The target is the bacterial RNA polymerase sigma factor SigI.

Target sequence: MFSRQKRDDTTLEQQVLQVQAGDEQLRQRLIEDYQPFIATSVSKVCKRYINQEQDDEFSIGLIAFNEAIDSFHEGKGSSFFTFARLVISRKVIDYIRQQKHHRRTVPLEYSDDSNETYTDEKSVSELSKSQFIENEHAWNRQIEIEEYNAQLQKYNLSFAELVKFSPKHQDAKRQAQKIAKIIYEQPEIRQYVMEKKRLPIKKILPLVDVSKKTIERNRKYILAVFILLNEDFIYLKEYVKEV

Starting minibinder sequence: QSPITISLAELVDLLDRIAAGELDPEQIQVGFKLFAAFMFGGPGAFSEDDEDAAEELLRRLRRQ

Every structure and binding outcome described here was computed, and none was measured.

The first mutant was Leu8Lys/Phe32Arg. In the binder's first helix, Leu8 rested against the target's Val163, and in its second helix, Phe32 sat among the target's Arg141, Ile145, Tyr235 and Leu236. Predicted binding was far weaker. Lys8 still touched Val163, while Arg32 hydrogen-bonded to the Tyr235 backbone but lost Leu236 and brought its positive charge close to Arg141. Repulsion there is a plausible cause, although the two changes were not separated.

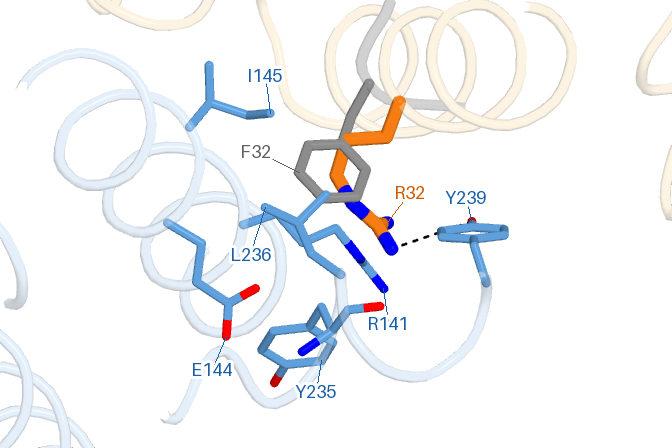
Phe32Arg, with the old side chain in gray, the new one in orange and target residues, including Arg141, Ile145, Tyr235 and Leu236, in blue. Dashes in these pictures mark polar contacts in a single prediction; a bond that most other predictions lack is treated as absent in the text.

Phe32Glu, also made on the starting design, replaced the same ring with an acid. Predicted binding was about the same. Glu32 formed a salt bridge with the target's Arg141 and a hydrogen bond with Tyr239, but lay near the like charge of Glu144. The new polar contacts may have just paid for that repulsion and the loss of the ring.

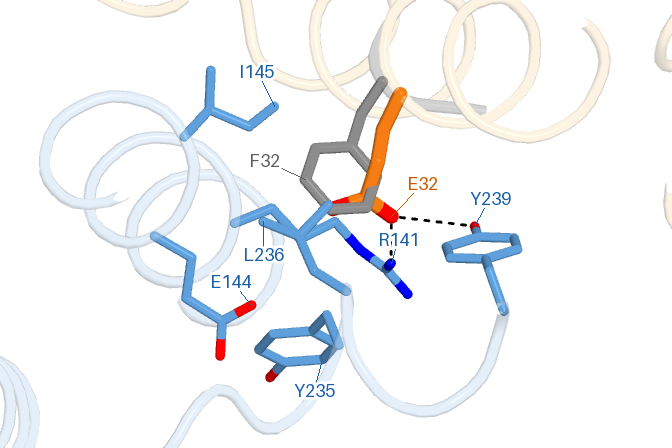
Phe32Glu among the target's Arg141, Glu144, Ile145 and Tyr239.

Leu15Trp/Ala36Met enlarged two binder residues: Leu15 in the first helix, which touched the target's Ile145 and Phe159, and Ala36 in the second, which touched Tyr239. The result was a large predicted loss. Trp15 additionally reached the target's Tyr148 and hydrogen-bonded to Asn149, and Met36 reached Leu236. These added contacts do not explain the loss, though one or both side chains may have been too bulky to fit comfortably.

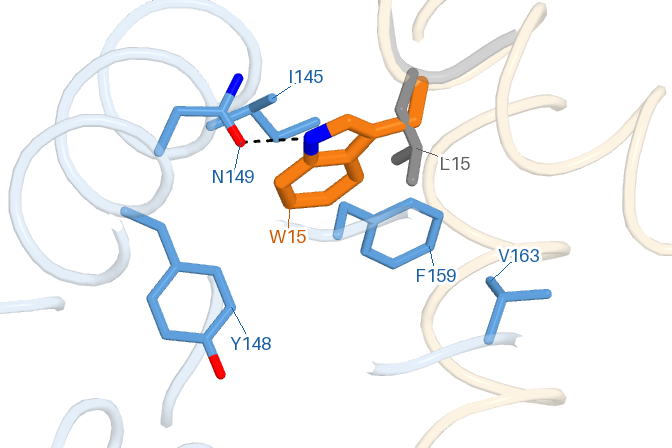
Leu15Trp with the target's Ile145, Tyr148, Asn149 and Phe159.

Leu15Phe/Ala19Gly changed the same leucine along with Ala19, which only grazed the target's Gln142, Ile145 and Glu146. Predicted binding was weaker. Phe15 touched the target's Phe159 and Val163 but no longer Ile145. An aromatic ring may suit this site less well than leucine, and glycine tends to destabilize helices, so either change could have been responsible.

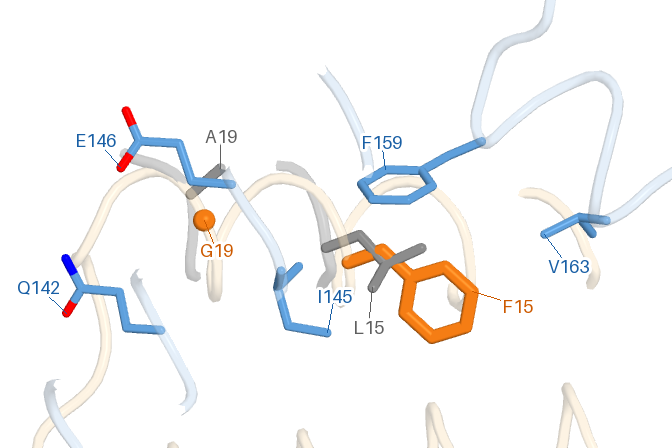
Leu15Phe/Ala19Gly with the target's Gln142, Ile145, Glu146, Phe159 and Val163.

Asp13Asn/Pro43Glu altered a first-helix aspartate with no lasting target contact and a loop proline that lay against the target's Tyr239. Predicted binding hardly moved, and the starting design stayed in place. Neither new residue held a contact with the target, which suggests that the proline's contact was dispensable.

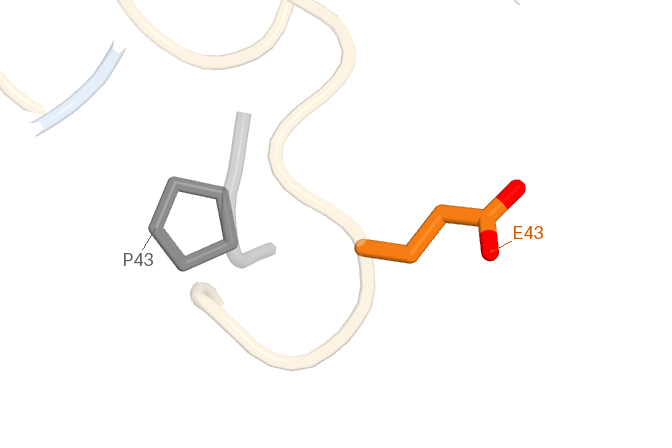
Pro43Glu, with the old binder overlaid on the new pose and no target residue near enough to draw.

Leu8Asp put an acid in place of the binder leucine that touched the target's Val163. This gave a predicted gain, and the mutant became the best design so far. Asp8 kept the Val163 contact and added a salt bridge to the target's Lys168, although the binder's Gln29 lost its hydrogen bond to the side chain of the target's Glu134. Charge pairing is the likely benefit, and one that the earlier lysine at this position could not have offered.

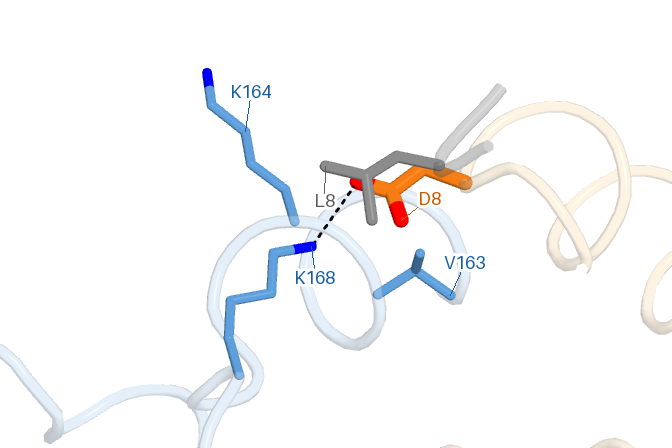
Leu8Asp beside the target's Val163, Lys164 and Lys168.

With Asp8 carried forward, Asp16Thr changed a first-helix residue that just brushed the target's Phe159. Predicted binding was essentially unchanged. Thr16 was equally peripheral, so the charge here seemed to matter little.

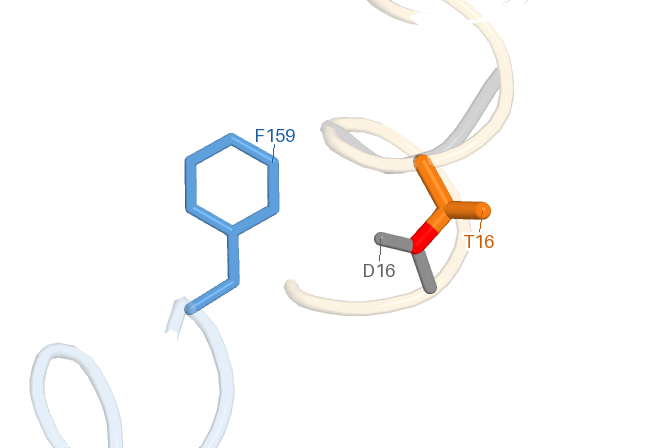
Asp16Thr near the target's Phe159.

Gln27Glu/Gln29Asn changed two glutamines in the binder's second helix. Gln27 had no stable target contact, while Gln29 hydrogen-bonded to the backbone of the target's Glu134 and touched Ala138. Predicted binding was stronger, and both changes joined Asp8 in the best design so far. Asn29 kept the glutamine's contacts and added hydrogen bonds to the target's Ala138 backbone and the side chains of Glu134 and Arg141. The shorter amide probably fitted this polar patch better. Glu27 stayed off the interface, but a contribution from it cannot be excluded.

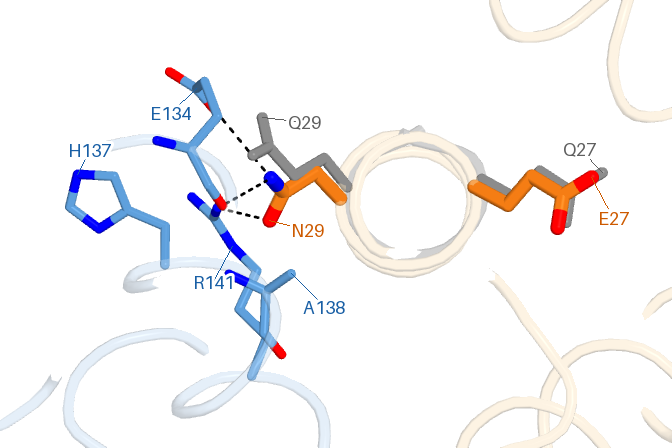
Gln27Glu/Gln29Asn with the target's Glu134, His137, Ala138 and Arg141.

Val12Thr introduced a hydroxyl where the binder's first helix met the target's Ala160 and Val163. There was no appreciable predicted gain or loss. Thr12 kept Ala160 and traded Val163 for Phe159, and its valine-like branched shape probably made it an adequate substitute.

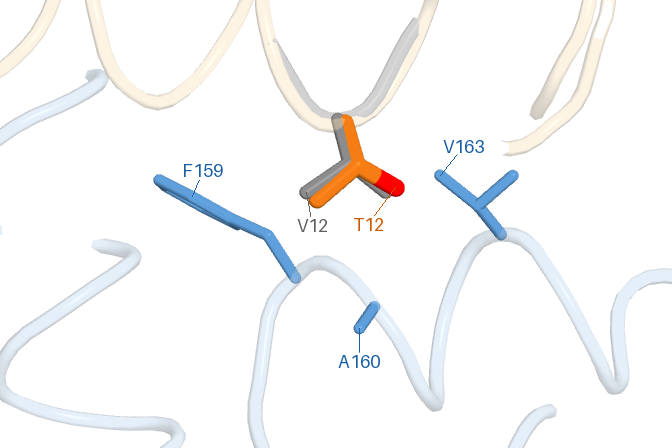
Val12Thr against the target's Phe159, Ala160 and Val163.

Val12Thr/Asp16Asn repeated that valine replacement and neutralized the aspartate on the fringe of the target's Phe159. Predicted binding again stayed level, and neither change was kept. Thr12 made the same exchange of contacts, while Asn16 remained marginal to the interface.

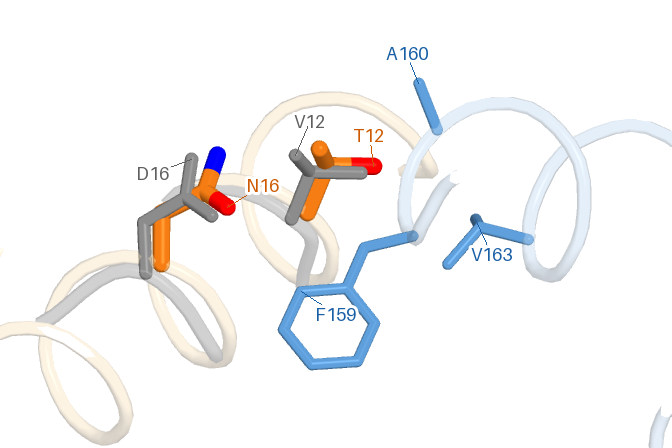
Val12Thr/Asp16Asn with the target's Phe159, Ala160 and Val163.

Ala53Leu/Leu57Thr fell in the binder's third helix, where neither original residue consistently met the target. Predicted binding was similar to that of the best design so far. The new side chains also stayed clear. Elsewhere, the binder's Phe38 took over contacts with the target's Val163 and Ser166 from its neighbor Met39, which settled against the target's Tyr221 in an apparently even trade.

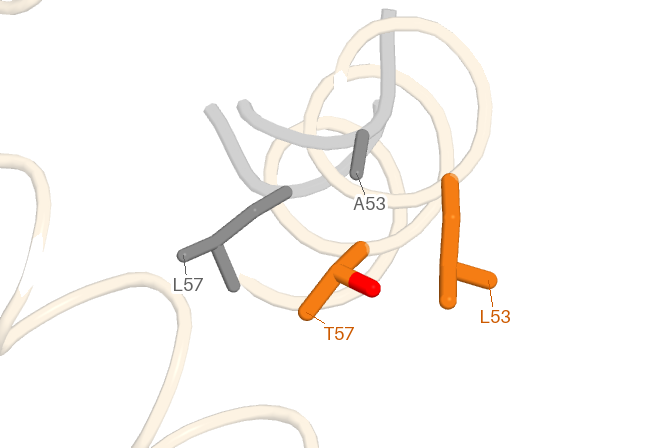
Ala53Leu/Leu57Thr, with no target residue close enough to show.

Ala37Ile enlarged a second-helix residue that only skimmed the target's Lys173 and Tyr239. It made little difference to predicted binding. Ile37 did make fuller contact with Tyr239, but extra hydrophobic surface at this edge seemed to be worth little.

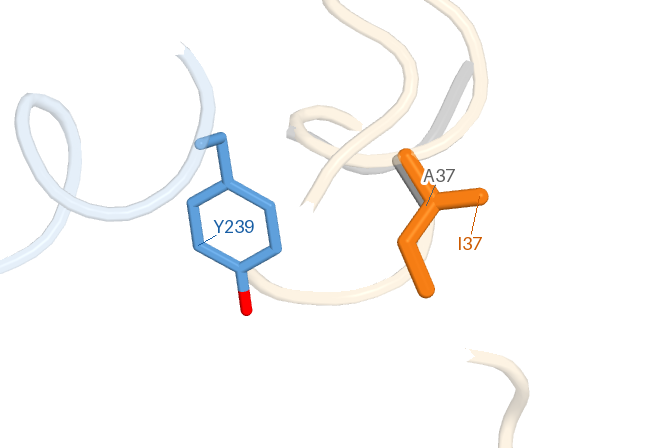
Ala37Ile next to the target's Tyr239.

Asp16Asn/Ala54Leu combined the change near the target's Phe159 with one at a third-helix alanine that had no regular partner on the target. Predicted binding held steady. Neither new residue gained a contact, but the binder's Ala19 picked up the target's Gln142 and Ile145, and its Pro25 reached Trp139. Meanwhile, the binder's Asp8 lost its salt bridge and Asn29 its hydrogen bonds to the target backbone. Either these shifts canceled out, or those bonds mattered less individually than the earlier gains suggested.

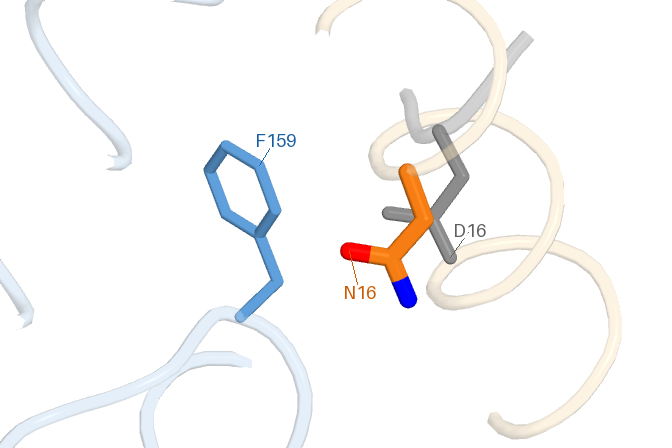
Asp16Asn beside the target's Phe159.

Ile28Glu placed a charge in the binder's second helix, where isoleucine had rested on the target's Ala138 and Gln142. A predicted loss followed. Glu28 kept Ala138 and formed a salt bridge with the target's Arg141, but let go of Gln142. The binder's Ile18 also lost its packing against Gln142, its Pro25 left the target's Asn135, and its Asn29 lost the bond to the Glu134 backbone. The salt bridge apparently could not make up for the disturbed fit around it.

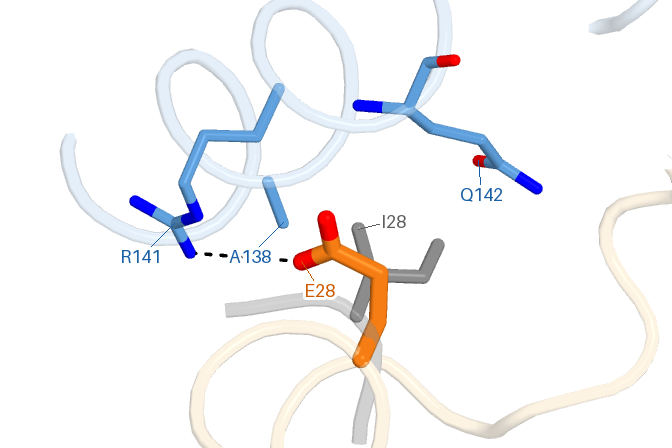
Ile28Glu with the target's Ala138, Arg141 and Gln142.

Asp16Asn/Glu55Arg neutralized the aspartate near the target's Phe159 and reversed a third-helix charge that lay off the interface. Predicted binding was much as before. Asn16 still only grazed Phe159 and Arg55 found no steady partner, so making the binder less negative at these sites seemed unimportant.

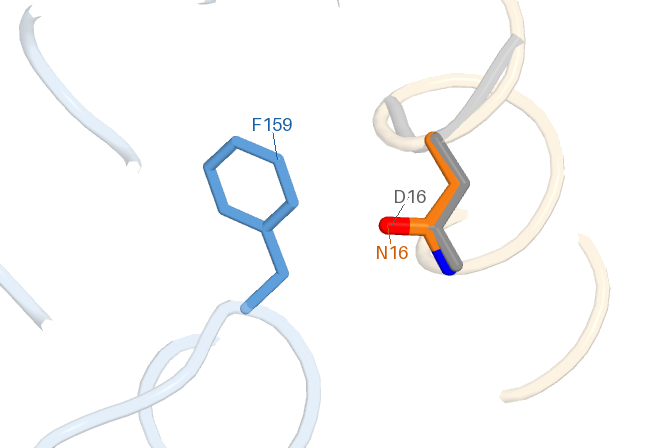
Asp16Asn and the target's Phe159.

Ala36Gln/Pro43Glu replaced the binder alanine that touched the target's Tyr239 and the loop proline, by now only loosely in touch with the target's Arg174, Glu238, Tyr239 and Glu242. The predicted effect was neutral. Gln36 kept Tyr239 and hydrogen-bonded to the target's Tyr235 backbone, while Glu43 made no lasting contact. The binder's Phe38 and Met39 again exchanged partners, and its Phe40 lost the target's Tyr148. Position 36 thus appeared to have room for a longer side chain, which casts some suspicion on the tryptophan in Leu15Trp/Ala36Met.

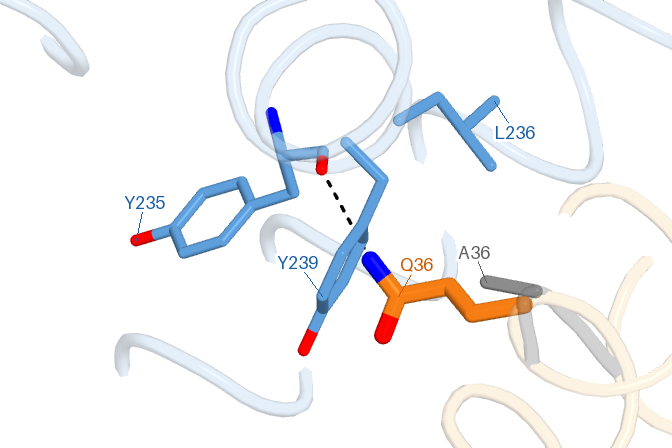
Ala36Gln with the target's Tyr235, Leu236 and Tyr239.

Pro3Leu changed a loop residue near the binder's N-terminus that had no persistent contact with the target. Predicted binding was no different to speak of, probably because the leucine did not engage the target either.

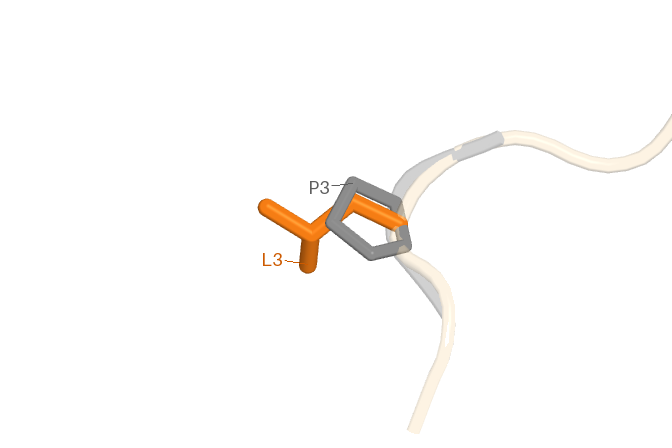
Pro3Leu, with no target residue within drawing range.

Asp52Ala removed a charge from a third-helix position outside the interface. Predicted binding remained about the same. Ala52 had no steady target contact, in keeping with the other changes in this helix.

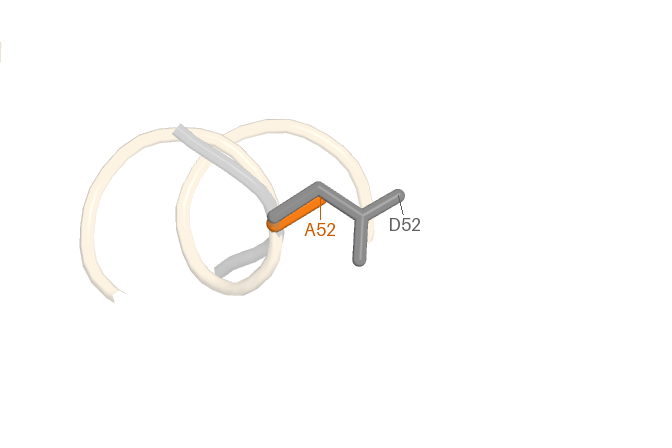
Asp52Ala, with no target residue nearby to show.

The best design overall was Leu8Asp/Gln27Glu/Gln29Asn, with stronger predicted binding than the starting design and a confidently modeled interface. No other change was retained.

Final sequence: QSPITISDAELVDLLDRIAAGELDPEEINVGFKLFAAFMFGGPGAFSEDDEDAAEELLRRLRRQ

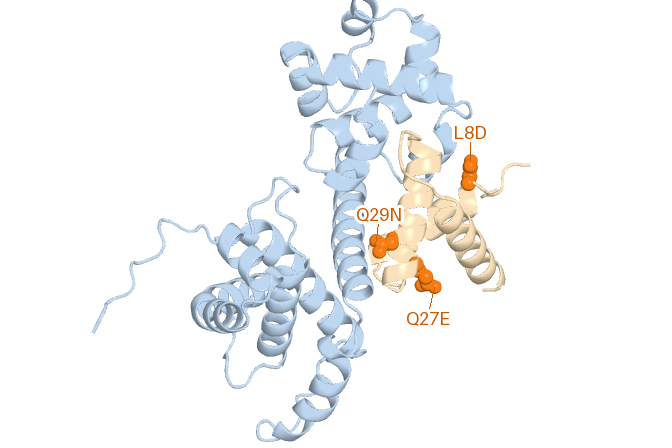
The whole final complex, with the target in pale blue, the binder in pale orange and the side chains that differ from the start as orange spheres.

For this target, the predictions favor a hydrophobic face on the binder's first two helices, with well-matched polar residues at its edges. In the first helix, Leu11 and Val12 covered the target's Val163, Leu15 lay on Ile145 and Phe159, and Ile18 met Gln142 and Ile145. In the second, Ile28 rested on the target's Ala138 and Gln142, Phe32 and Phe35 shared Ile145 and Leu236, Met39 touched Leu162 and Val163, and Phe40 sat among Tyr148, Tyr221, Val225, Leu228, Tyr239 and Val240. Several of these binder residues were never varied, so the case for them rests on their modeled contacts.

At the edges, the predictions favor an acid at binder position 8, within reach of the target's Lys168, and a short amide at position 29, facing Glu134, Ala138 and Arg141, though the latter was tested only together with Glu27. They favor keeping leucine at 15 and isoleucine at 28, and they tolerate threonine at 12, glutamate at 32 and glutamine at 36. They argue against glutamate at 28 and, less certainly because the changes came in pairs, against aromatic rings at 15, glycine at 19, methionine at 36 and positive charges at 8 or 32. The changes tried at position 16, in the loops and in the third helix offered no predicted benefit.